The target is an antitoxin from an unclassified Clostridium, possibly a single domain of it.

Target sequence: MAVIRPSADLRNNYSEISKICHETKQPIYITKNGYNDLVLLSNEAYEELTNGWLTEKEIEKRISEKFDKQYADFEEFKKDVLEQINKAINEIEEGKGITMEEAVAEMEDKYHINEKI

Starting binder sequence: SEEEVDEILDEAGEEAEELAEAAGQPGTAMRAAKKALKVLDQLPNDVTNPKQIARIVRILDKLIAIARIKPQ

Structure prediction before any mutation:
Amino acid sequence: MAVIRPSADLRNNYSEISKICHETKQPIYITKNGYNDLVLLSNEAYEELTNGWLTEKEIEKRISEKFDKQYADFEEFKKDVLEQINKAINEIEEGKGITMEEAVAEMEDKYHINEKI
Amino acid sequence: SEEEVDEILDEAGEEAEELAEAAGQPGTAMRAAKKALKVLDQLPNDVTNPKQIARIVRILDKLIAIARIKPQ
């Protein structure tokens, strides 16, 4: 359902306009003298609309962080990727998942180790 | 070539989707994971395109997440 508001609301009711925009994540169409003048989007809605462009920037940042911290080159990265997939295959093939109880116990051990530090 | 890498990643992504659909079915899940492994192994060792590397990361994250899904 489209939200349509007169341009005067930007001056007189900005807090309400902003609240609607952020809570619904829907565009608000601003009219002036009965004509469409502006479209308002929350920052979150704008990022979602431009998802492809913002996603590429986010991907590039993730690549930089992962590569710089863990790998000297792509070959080393590829080897690690294949090893992780192989590990998953082995877990599926052997039919040995950890039980829910074992998974919880492992997480508790990790949390206790982190807390001592 | 980048086109060849893109085709490899398209296929690996399809195998990752098949793995997700097969969660809780060990035989089918294992076949999909092994195909994803084989397909990704075809990647050249000198990929530098950040977008292609990001696709690899997303495929890997999906495969690992599926290994953590508990059977229903």
């Amino acid at each position: 359902m489209a939200v349509i508001r007169p341009s005067a609301d930007l001056r007189n009711n900005y807090s309400e306009i902003s609240k609607i925009c952020h809570e619904t994540k829907q565009p608000i169409y601003i009219t002036k003298n009965g004509y469409n003048d502006l479209v308002l989007l929350s920052n979150e809605a704008y990022e979602e609309l431009t998802n492809g462009w913002l996603t590429e920037k986010e991907i590039e940042k993730r690549i930089s962080e992962k590569f710089d911290k863990q790998y000297a080159d792509f070959e080393e990265f590829k080897k690690d990727v294949l090893e992780q997939i192989n590990k998953a295959i082995n877990e599926i093939e052997e039919g040995k998942g950890i039980t829910m109880e074992e998974a919880v116990a492992e997480m508790e051990d990790k949390y206790h180790i982190n807390e001592k530090i | 070539s980048e086109e060849e890498v893109d085709e490899i990643l398209d296929e690996a992504g399809e195998e990752a989707e098949e793995l997700a659909e097969a969660a809780g079915q060990p035989g089918t899940a294992m076949r999909a994971a092994k195909k994803a492994l084989k397909v990704l192994d075809q990647l050249p060792n000198d990929v530098t395109n950040p977008k292609q590397i990001a696709r690899i990361v997303r495929i890997l994250d999906k495969l690992i997440a599926i290994a953590r899904i508990k059977p229903q």

All structures and changes in binding described here are computed predictions, unconfirmed by measurement.

## Variant 1

Problem: What does D46I+V57D+K70F do to the starting binder, the first incumbent?

Solution: The variant ranks far worse and is dropped. It has no reliable modelled pose, so its contacts are unknown. Binder V57 rests against target F77, and putting a charge beside that aromatic ring may be costly, though the loop swaps could also contribute.

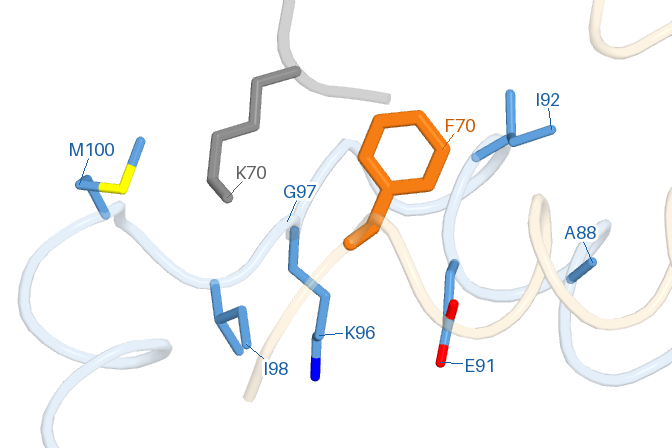
K70F, overlaid on the earlier pose near target I92, G97 and I98, with the old side chain gray, the new one orange and target residues blue. Throughout, dashed lines are the polar contacts of just the one model drawn; the text goes by what most predictions agree on, which may be fewer bonds.

## Variant 2

Problem: How does A54I+R58V+I64S, all in the binder's third helix, fare?

Solution: It ranks worse, and the starting design stays. No trustworthy pose emerges. In the incumbent, A54 meets target I63, R58 grazes target I59 and I64 lies against target Q84. Crowding at 54 or lost hydrophobic surface at 64 might be responsible.

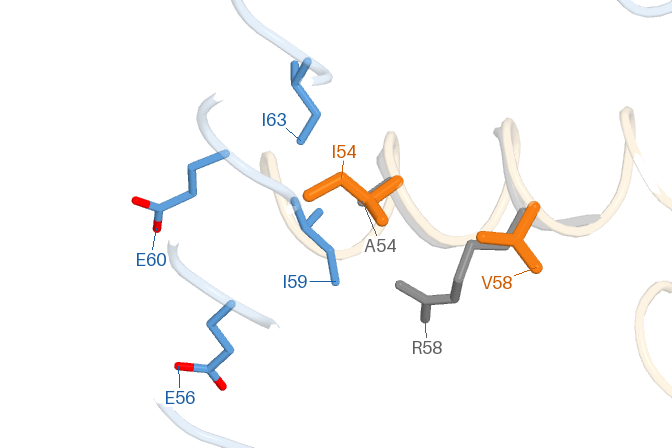
A54I+R58V, overlaid on the earlier pose beside target I59, E60 and I63.

## Variant 3

Problem: What follows from V57T+K70R, in the binder's third helix and tail?

Solution: The variant is predicted to bind more tightly and becomes the incumbent. Binder residue 57, similar in size but now more polar, trades target F77 for I63. Where K70 had no lasting contact, R70 hydrogen-bonds to the backbone of target G97 and pairs its own backbone with target I98. This plausibly anchors the tail, although the swaps share the credit.

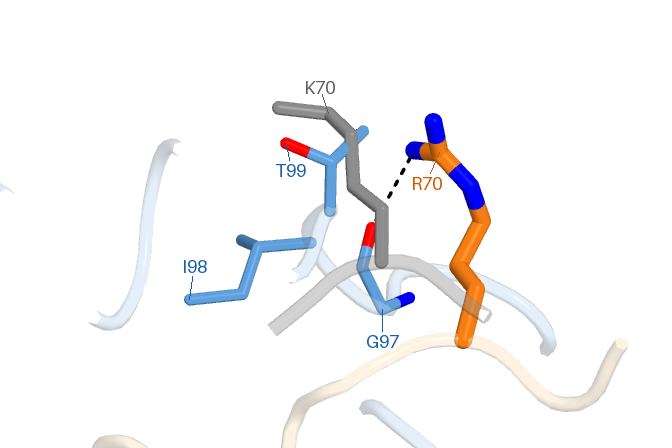
K70R beside target G97, I98 and T99, with the old binder overlaid on the new pose.

## Variant 4

Problem: With T57 and R70 in place, what does A20S+Q42M+V47A do?

Solution: It ranks far better, and all three swaps carry forward. Binder S20 touches target I117 and hydrogen-bonds to its backbone, where alanine made no steady contact. A47 keeps valine's contact with target F74, while M42 gives up a glancing touch on target K78.

The binder also shifts: A23, A29 and A36 gain target M100, I92 and I85 respectively, while K34 leaves target I89 and L37 leaves target L82 and N86. The gain may reflect this overall reseating.

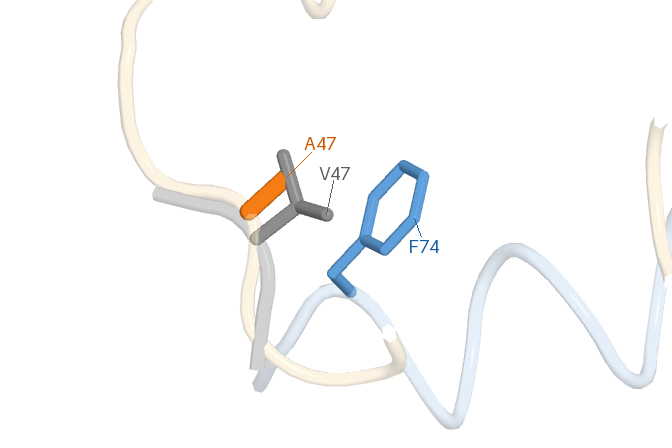
V47A next to target F74.

## Variant 5

Problem: How does A54R+I56A, in the binder's third helix, compare with the new incumbent?

Solution: Predicted binding is much weaker, so the incumbent holds. Binder R54 adds a salt bridge to target E60 and a hydrogen bond to target S64. However, I56 lay against target F74 and F77, and alanine only brushes F77. Binder R58 also loses its salt bridge to target E56. The new polar bonds apparently cannot offset these losses.

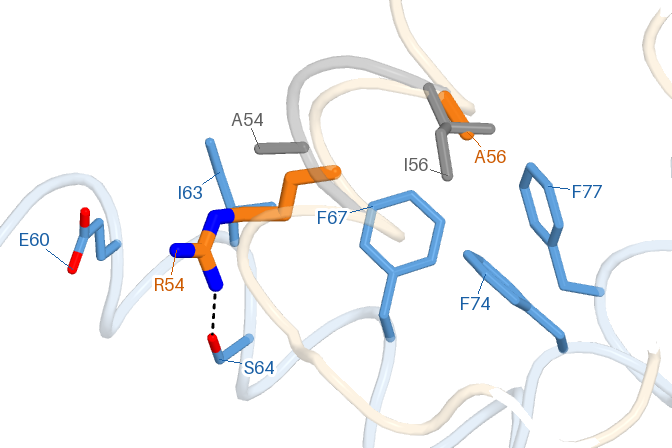
A54R+I56A among target E60, S64, F74 and F77.

## Variant 6

Problem: What happens when the binder takes L43F+D46Q+R68I?

Solution: The variant ranks far worse and is discarded. Its placement is uncertain. In the incumbent, L43 contacts target F74, and R68 pairs backbones with target I98 while forming a salt bridge to target E106. Isoleucine cannot make that bridge, and phenylalanine may fit poorly at 43.

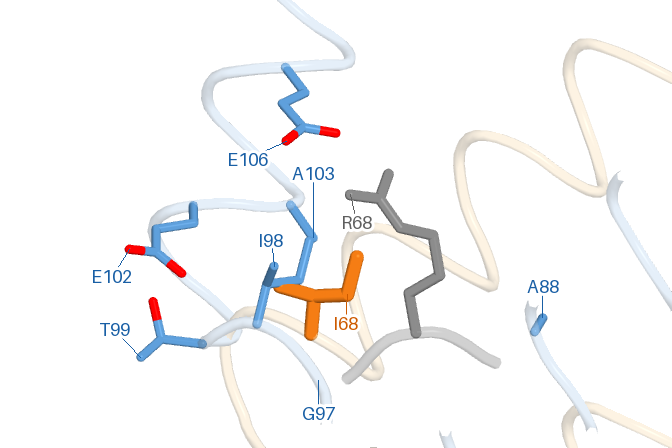
R68I, overlaid on the earlier pose near target I98 and E106.

## Variant 7

Problem: Where does A47V+A65G+I69Y leave the binder?

Solution: It is predicted to bind more weakly and is set aside. Binder V47 still meets target F74, but glycine at 65 loses alanine's contact with target M107 and may loosen the helix. Residue 69 keeps target M100 while exchanging A103 for T99, suggesting that tyrosine sits differently from the more compact isoleucine.

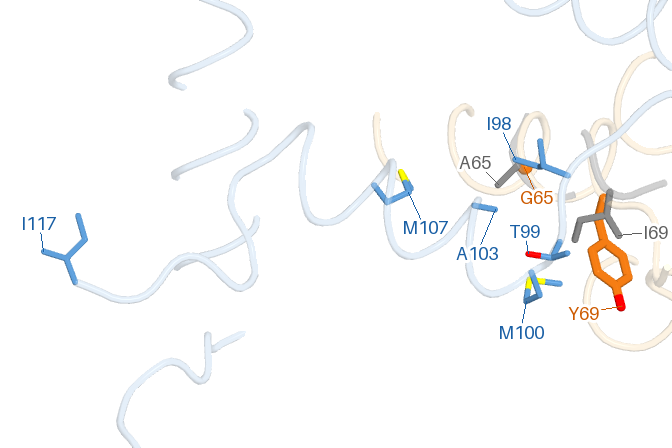
I69Y+A65G near target T99, M100, A103 and M107.

## Variant 8

Problem: What comes of A54Q+L60A+R68H in the binder's third helix?

Solution: The incumbent stays, as this variant ranks far worse. The model cannot place it confidently. Binder L60 normally lies against target F77 and V81, and alanine would probably leave a gap. Histidine at 68, shorter and mostly neutral, is also an unlikely partner for target E106.

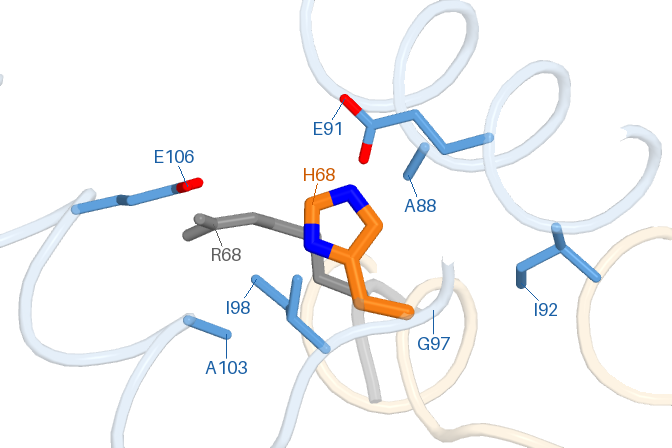
R68H, overlaid on the earlier pose near target I98, A103 and E106.

## Variant 9

Problem: How does the binder respond to M30E+A47F?

Solution: Weaker binding is predicted, and neither swap is kept. Binder M30 covers target I89 and I92, whereas glutamate only skims I92. A charged group probably suits this hydrophobic patch poorly. Binder F47 reaches target F74 but finds no new partner with its extra bulk.

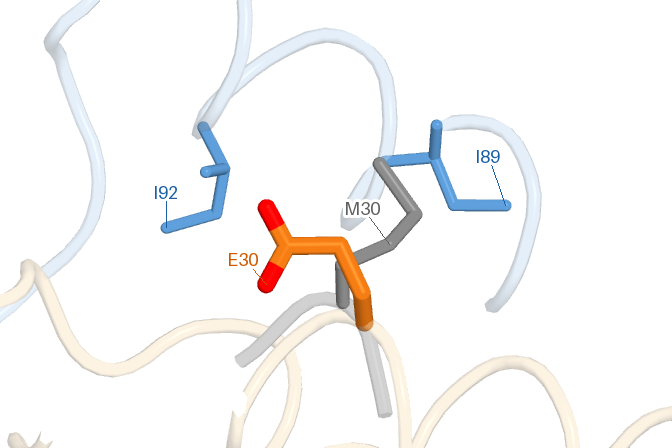
M30E beside target I89 and I92.

## Variant 10

Problem: What is the effect of S20Y+L43Q+A67L, spread across the binder?

Solution: This variant ranks far worse and goes no further. Binder Y20 contacts target M100 and V104 but forfeits serine's hydrogen bond to target I117. Q43 loses leucine's contact with target F74 and the backbone bond to target K78. Binder L67 gains a firmer contact with target I85 and A88, seemingly too little to compensate.

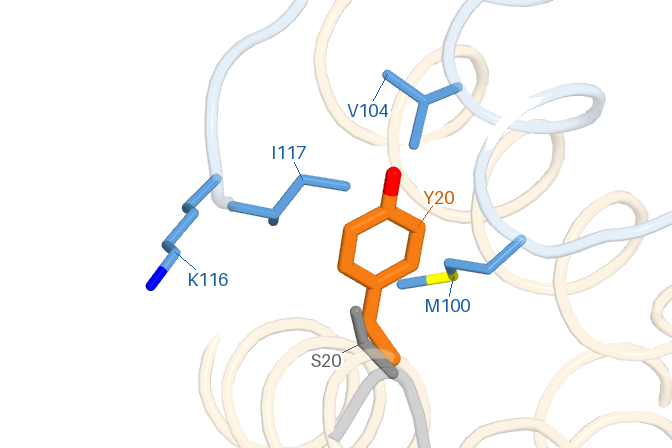
S20Y among target M100, V104 and I117.

## Variant 11

Problem: What does the binder make of D46R+K62L?

Solution: It ranks worse, leaving the incumbent unchanged. Binder residue 46 only grazes target F74 either way. K62, however, hydrogen-bonds to the backbone of target K116 and lies along target I117. Leucine has no side-chain donor and merely brushes target M107, so the hold on the target's tail probably suffers.

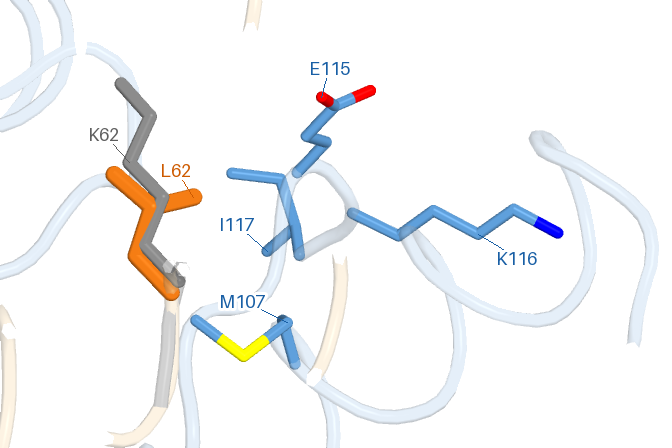
K62L near target M107, K116 and I117.

## Variant 12

Problem: How does A36G+L37P+I66L, in the binder's second and third helices, turn out?

Solution: The variant is expected to bind more weakly and is dropped. Binder P37 adds target L82 and L66 settles against target I117, but G36 nearly loses target I85. Glycine and proline both tend to destabilize helices, which may explain why binder M30, in the same helix, leaves target I89 and I92.

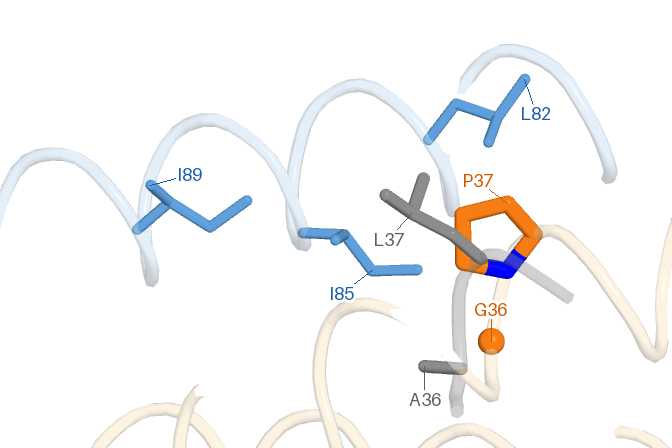
L37P+A36G beside target L82, I85 and I89.

## Variant 13

Problem: What results from K51R+L60H+R68E in the binder's third helix?

Solution: It ranks far worse and is not retained. Without a dependable pose, explanations are tentative. K51R preserves the positive charge beside target E60, but L60H brings a polar ring to target F77 and V81. R68E would turn attraction to target E106 into repulsion.

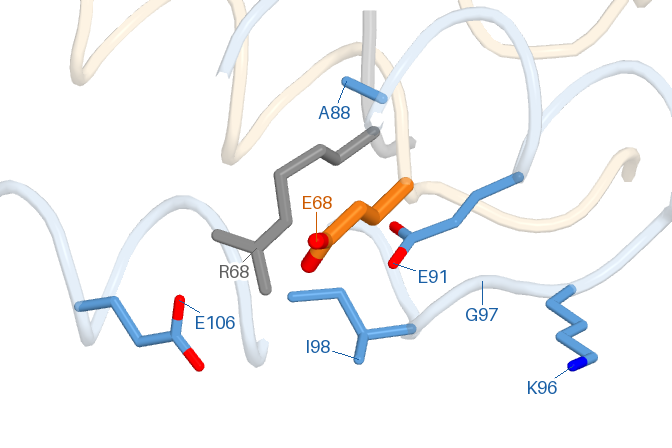
R68E, overlaid on the earlier pose near target E91, I98 and E106.

## Variant 14

Problem: What do the binder loop swaps N45D+A47F+I69A do together?

Solution: They rank worse than the incumbent, which stays. Binder D45 keeps its backbone bond with target E75 and turns a hydrogen bond to target K78 into a salt bridge, but its charge sits close to that of E75. F47 still touches target F74, while A69 loses target A103. Repulsion and a looser tail may outweigh the bridge.

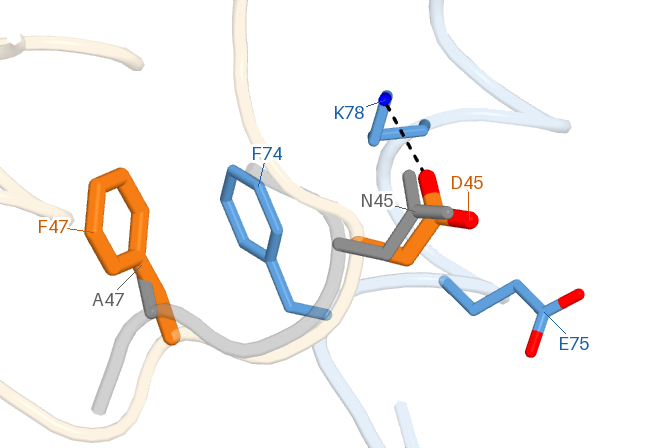
N45D+A47F beside target F74, E75 and K78.

## Variant 15

Problem: How does N45Y+K62D affect the binder?

Solution: Predicted binding weakens, and the pair is left behind. Binder Y45 leans on target E75 but loses asparagine's hydrogen bonds to E75 and K78. Binder D62 loses lysine's bond to the backbone of target K116. As with leucine there, the lack of a long donor side chain is a plausible cause.

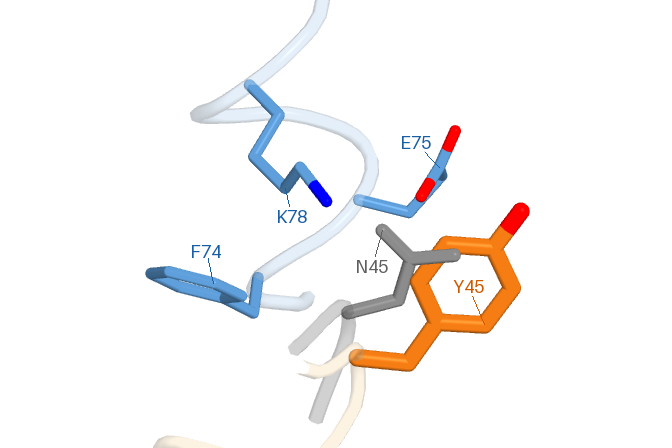
N45Y near target F74, E75 and K78.

## Variant 16

Problem: What happens with M42Q+A47I+T57V, which returns binder positions 42 and 57 to their starting residues?

Solution: The variant ranks far worse and is discarded. Local contacts do not explain this: binder Q42 grazes target K78, I47 keeps target F74 and V57 adds target F77. Elsewhere, binder A29 and A36 lose target I92 and I85, and L40 loses its backbone bond to target K78. The earlier reseating seems partly undone.

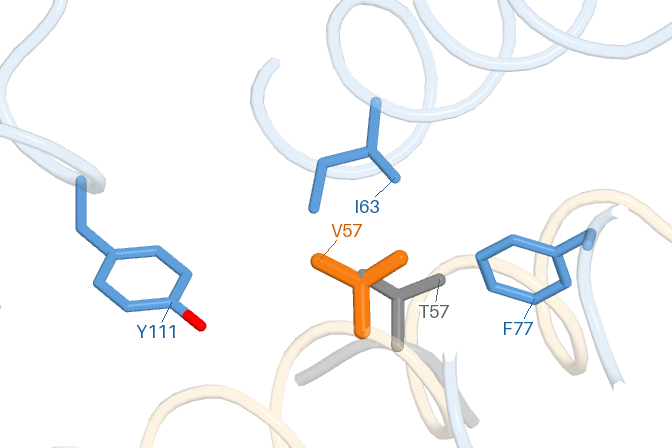
T57V near target I63, F77 and Y111.

## Variant 17

Problem: How does the binder fare with L43A+T57R?

Solution: It is predicted to bind far more weakly, so the incumbent remains. Binder A43 preserves the backbone bond to target K78 but no longer reaches target F74, and nearby N45 loses its backbone pairing with target E75. Binder R57 moves from target I63 to F77, and may be too large and charged for this hydrophobic site.

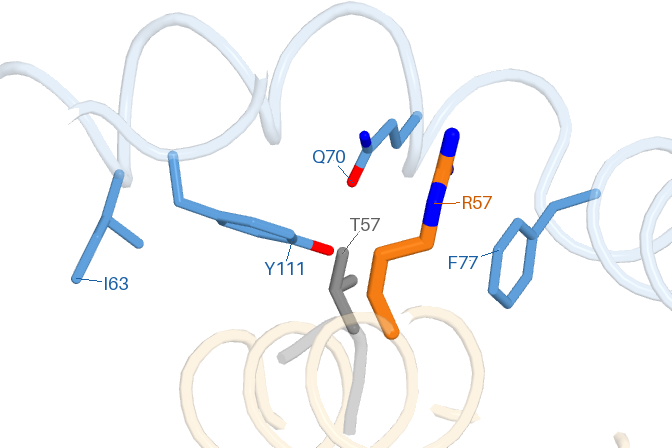
T57R among target I63, F77 and Y111.

## Variant 18

Problem: What does P44F+I64W do to the binder?

Solution: It ranks far worse, and neither swap carries forward. No convincing pose is found. In the incumbent, P44 lightly touches target F74 and K78, and I64 rests on target I85. Tryptophan may crowd that spot, while removing proline may reshape the loop.

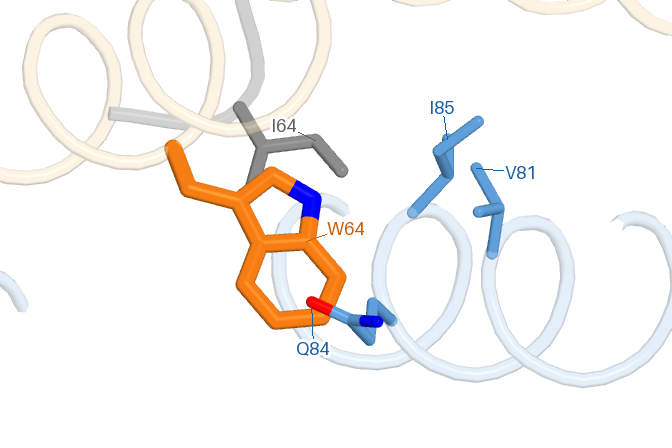
I64W, overlaid on the earlier pose beside target V81, Q84 and I85.

## What the target wants

The best design is variant 4, carrying A20S+Q42M+V47A+V57T+K70R. It ranks far better than the start and has a confidently modelled interface.

Final binder sequence: SEEEVDEILDEAGEEAEELSEAAGQPGTAMRAAKKALKVLDMLPNDATNPKQIARITRILDKLIAIARIRPQ

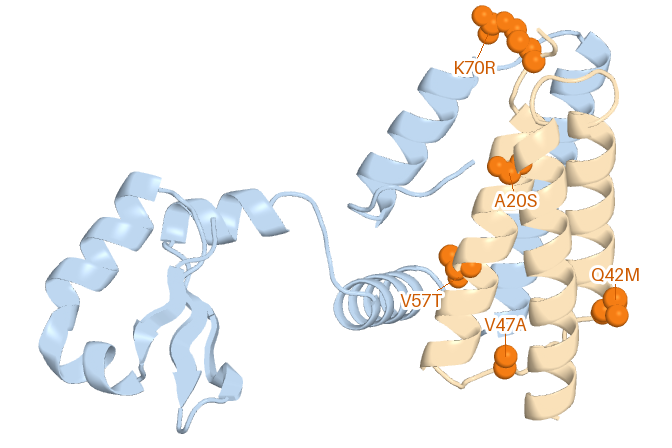
The final complex, with the target pale blue, the binder pale orange and side chains that differ from the start as orange spheres.

Every variant combines swaps, so preferences at single positions are inferences. The predictions favor medium-sized hydrophobic side chains along the target's nonpolar face: binder L43, I53, I56 and L60 around target F74, F77 and V81, binder L37 and I64 on target I85, and binder M30 on target I89 and I92. Small residues appear to suit binder positions 47 and 54, and threonine suits 57.

Toward the target's C-terminus, binder A65 and I69 cover target M107 and M100, respectively. The favored polar anchors are binder S20 and K62 on the backbone of the target's tail, R68 and R70 along target G97 and I98, R68 also bridging to target E106, and neutral N45 by target E75 and K78. Binder R58 and D61 add modelled salt bridges to target E56, E115 and K110.

The predictions argue against charges on the hydrophobic face, trimming its leucines and isoleucines to alanine, extra bulk at binder 47 or 64, glycine or proline within helices, and replacing binder K62 or R68.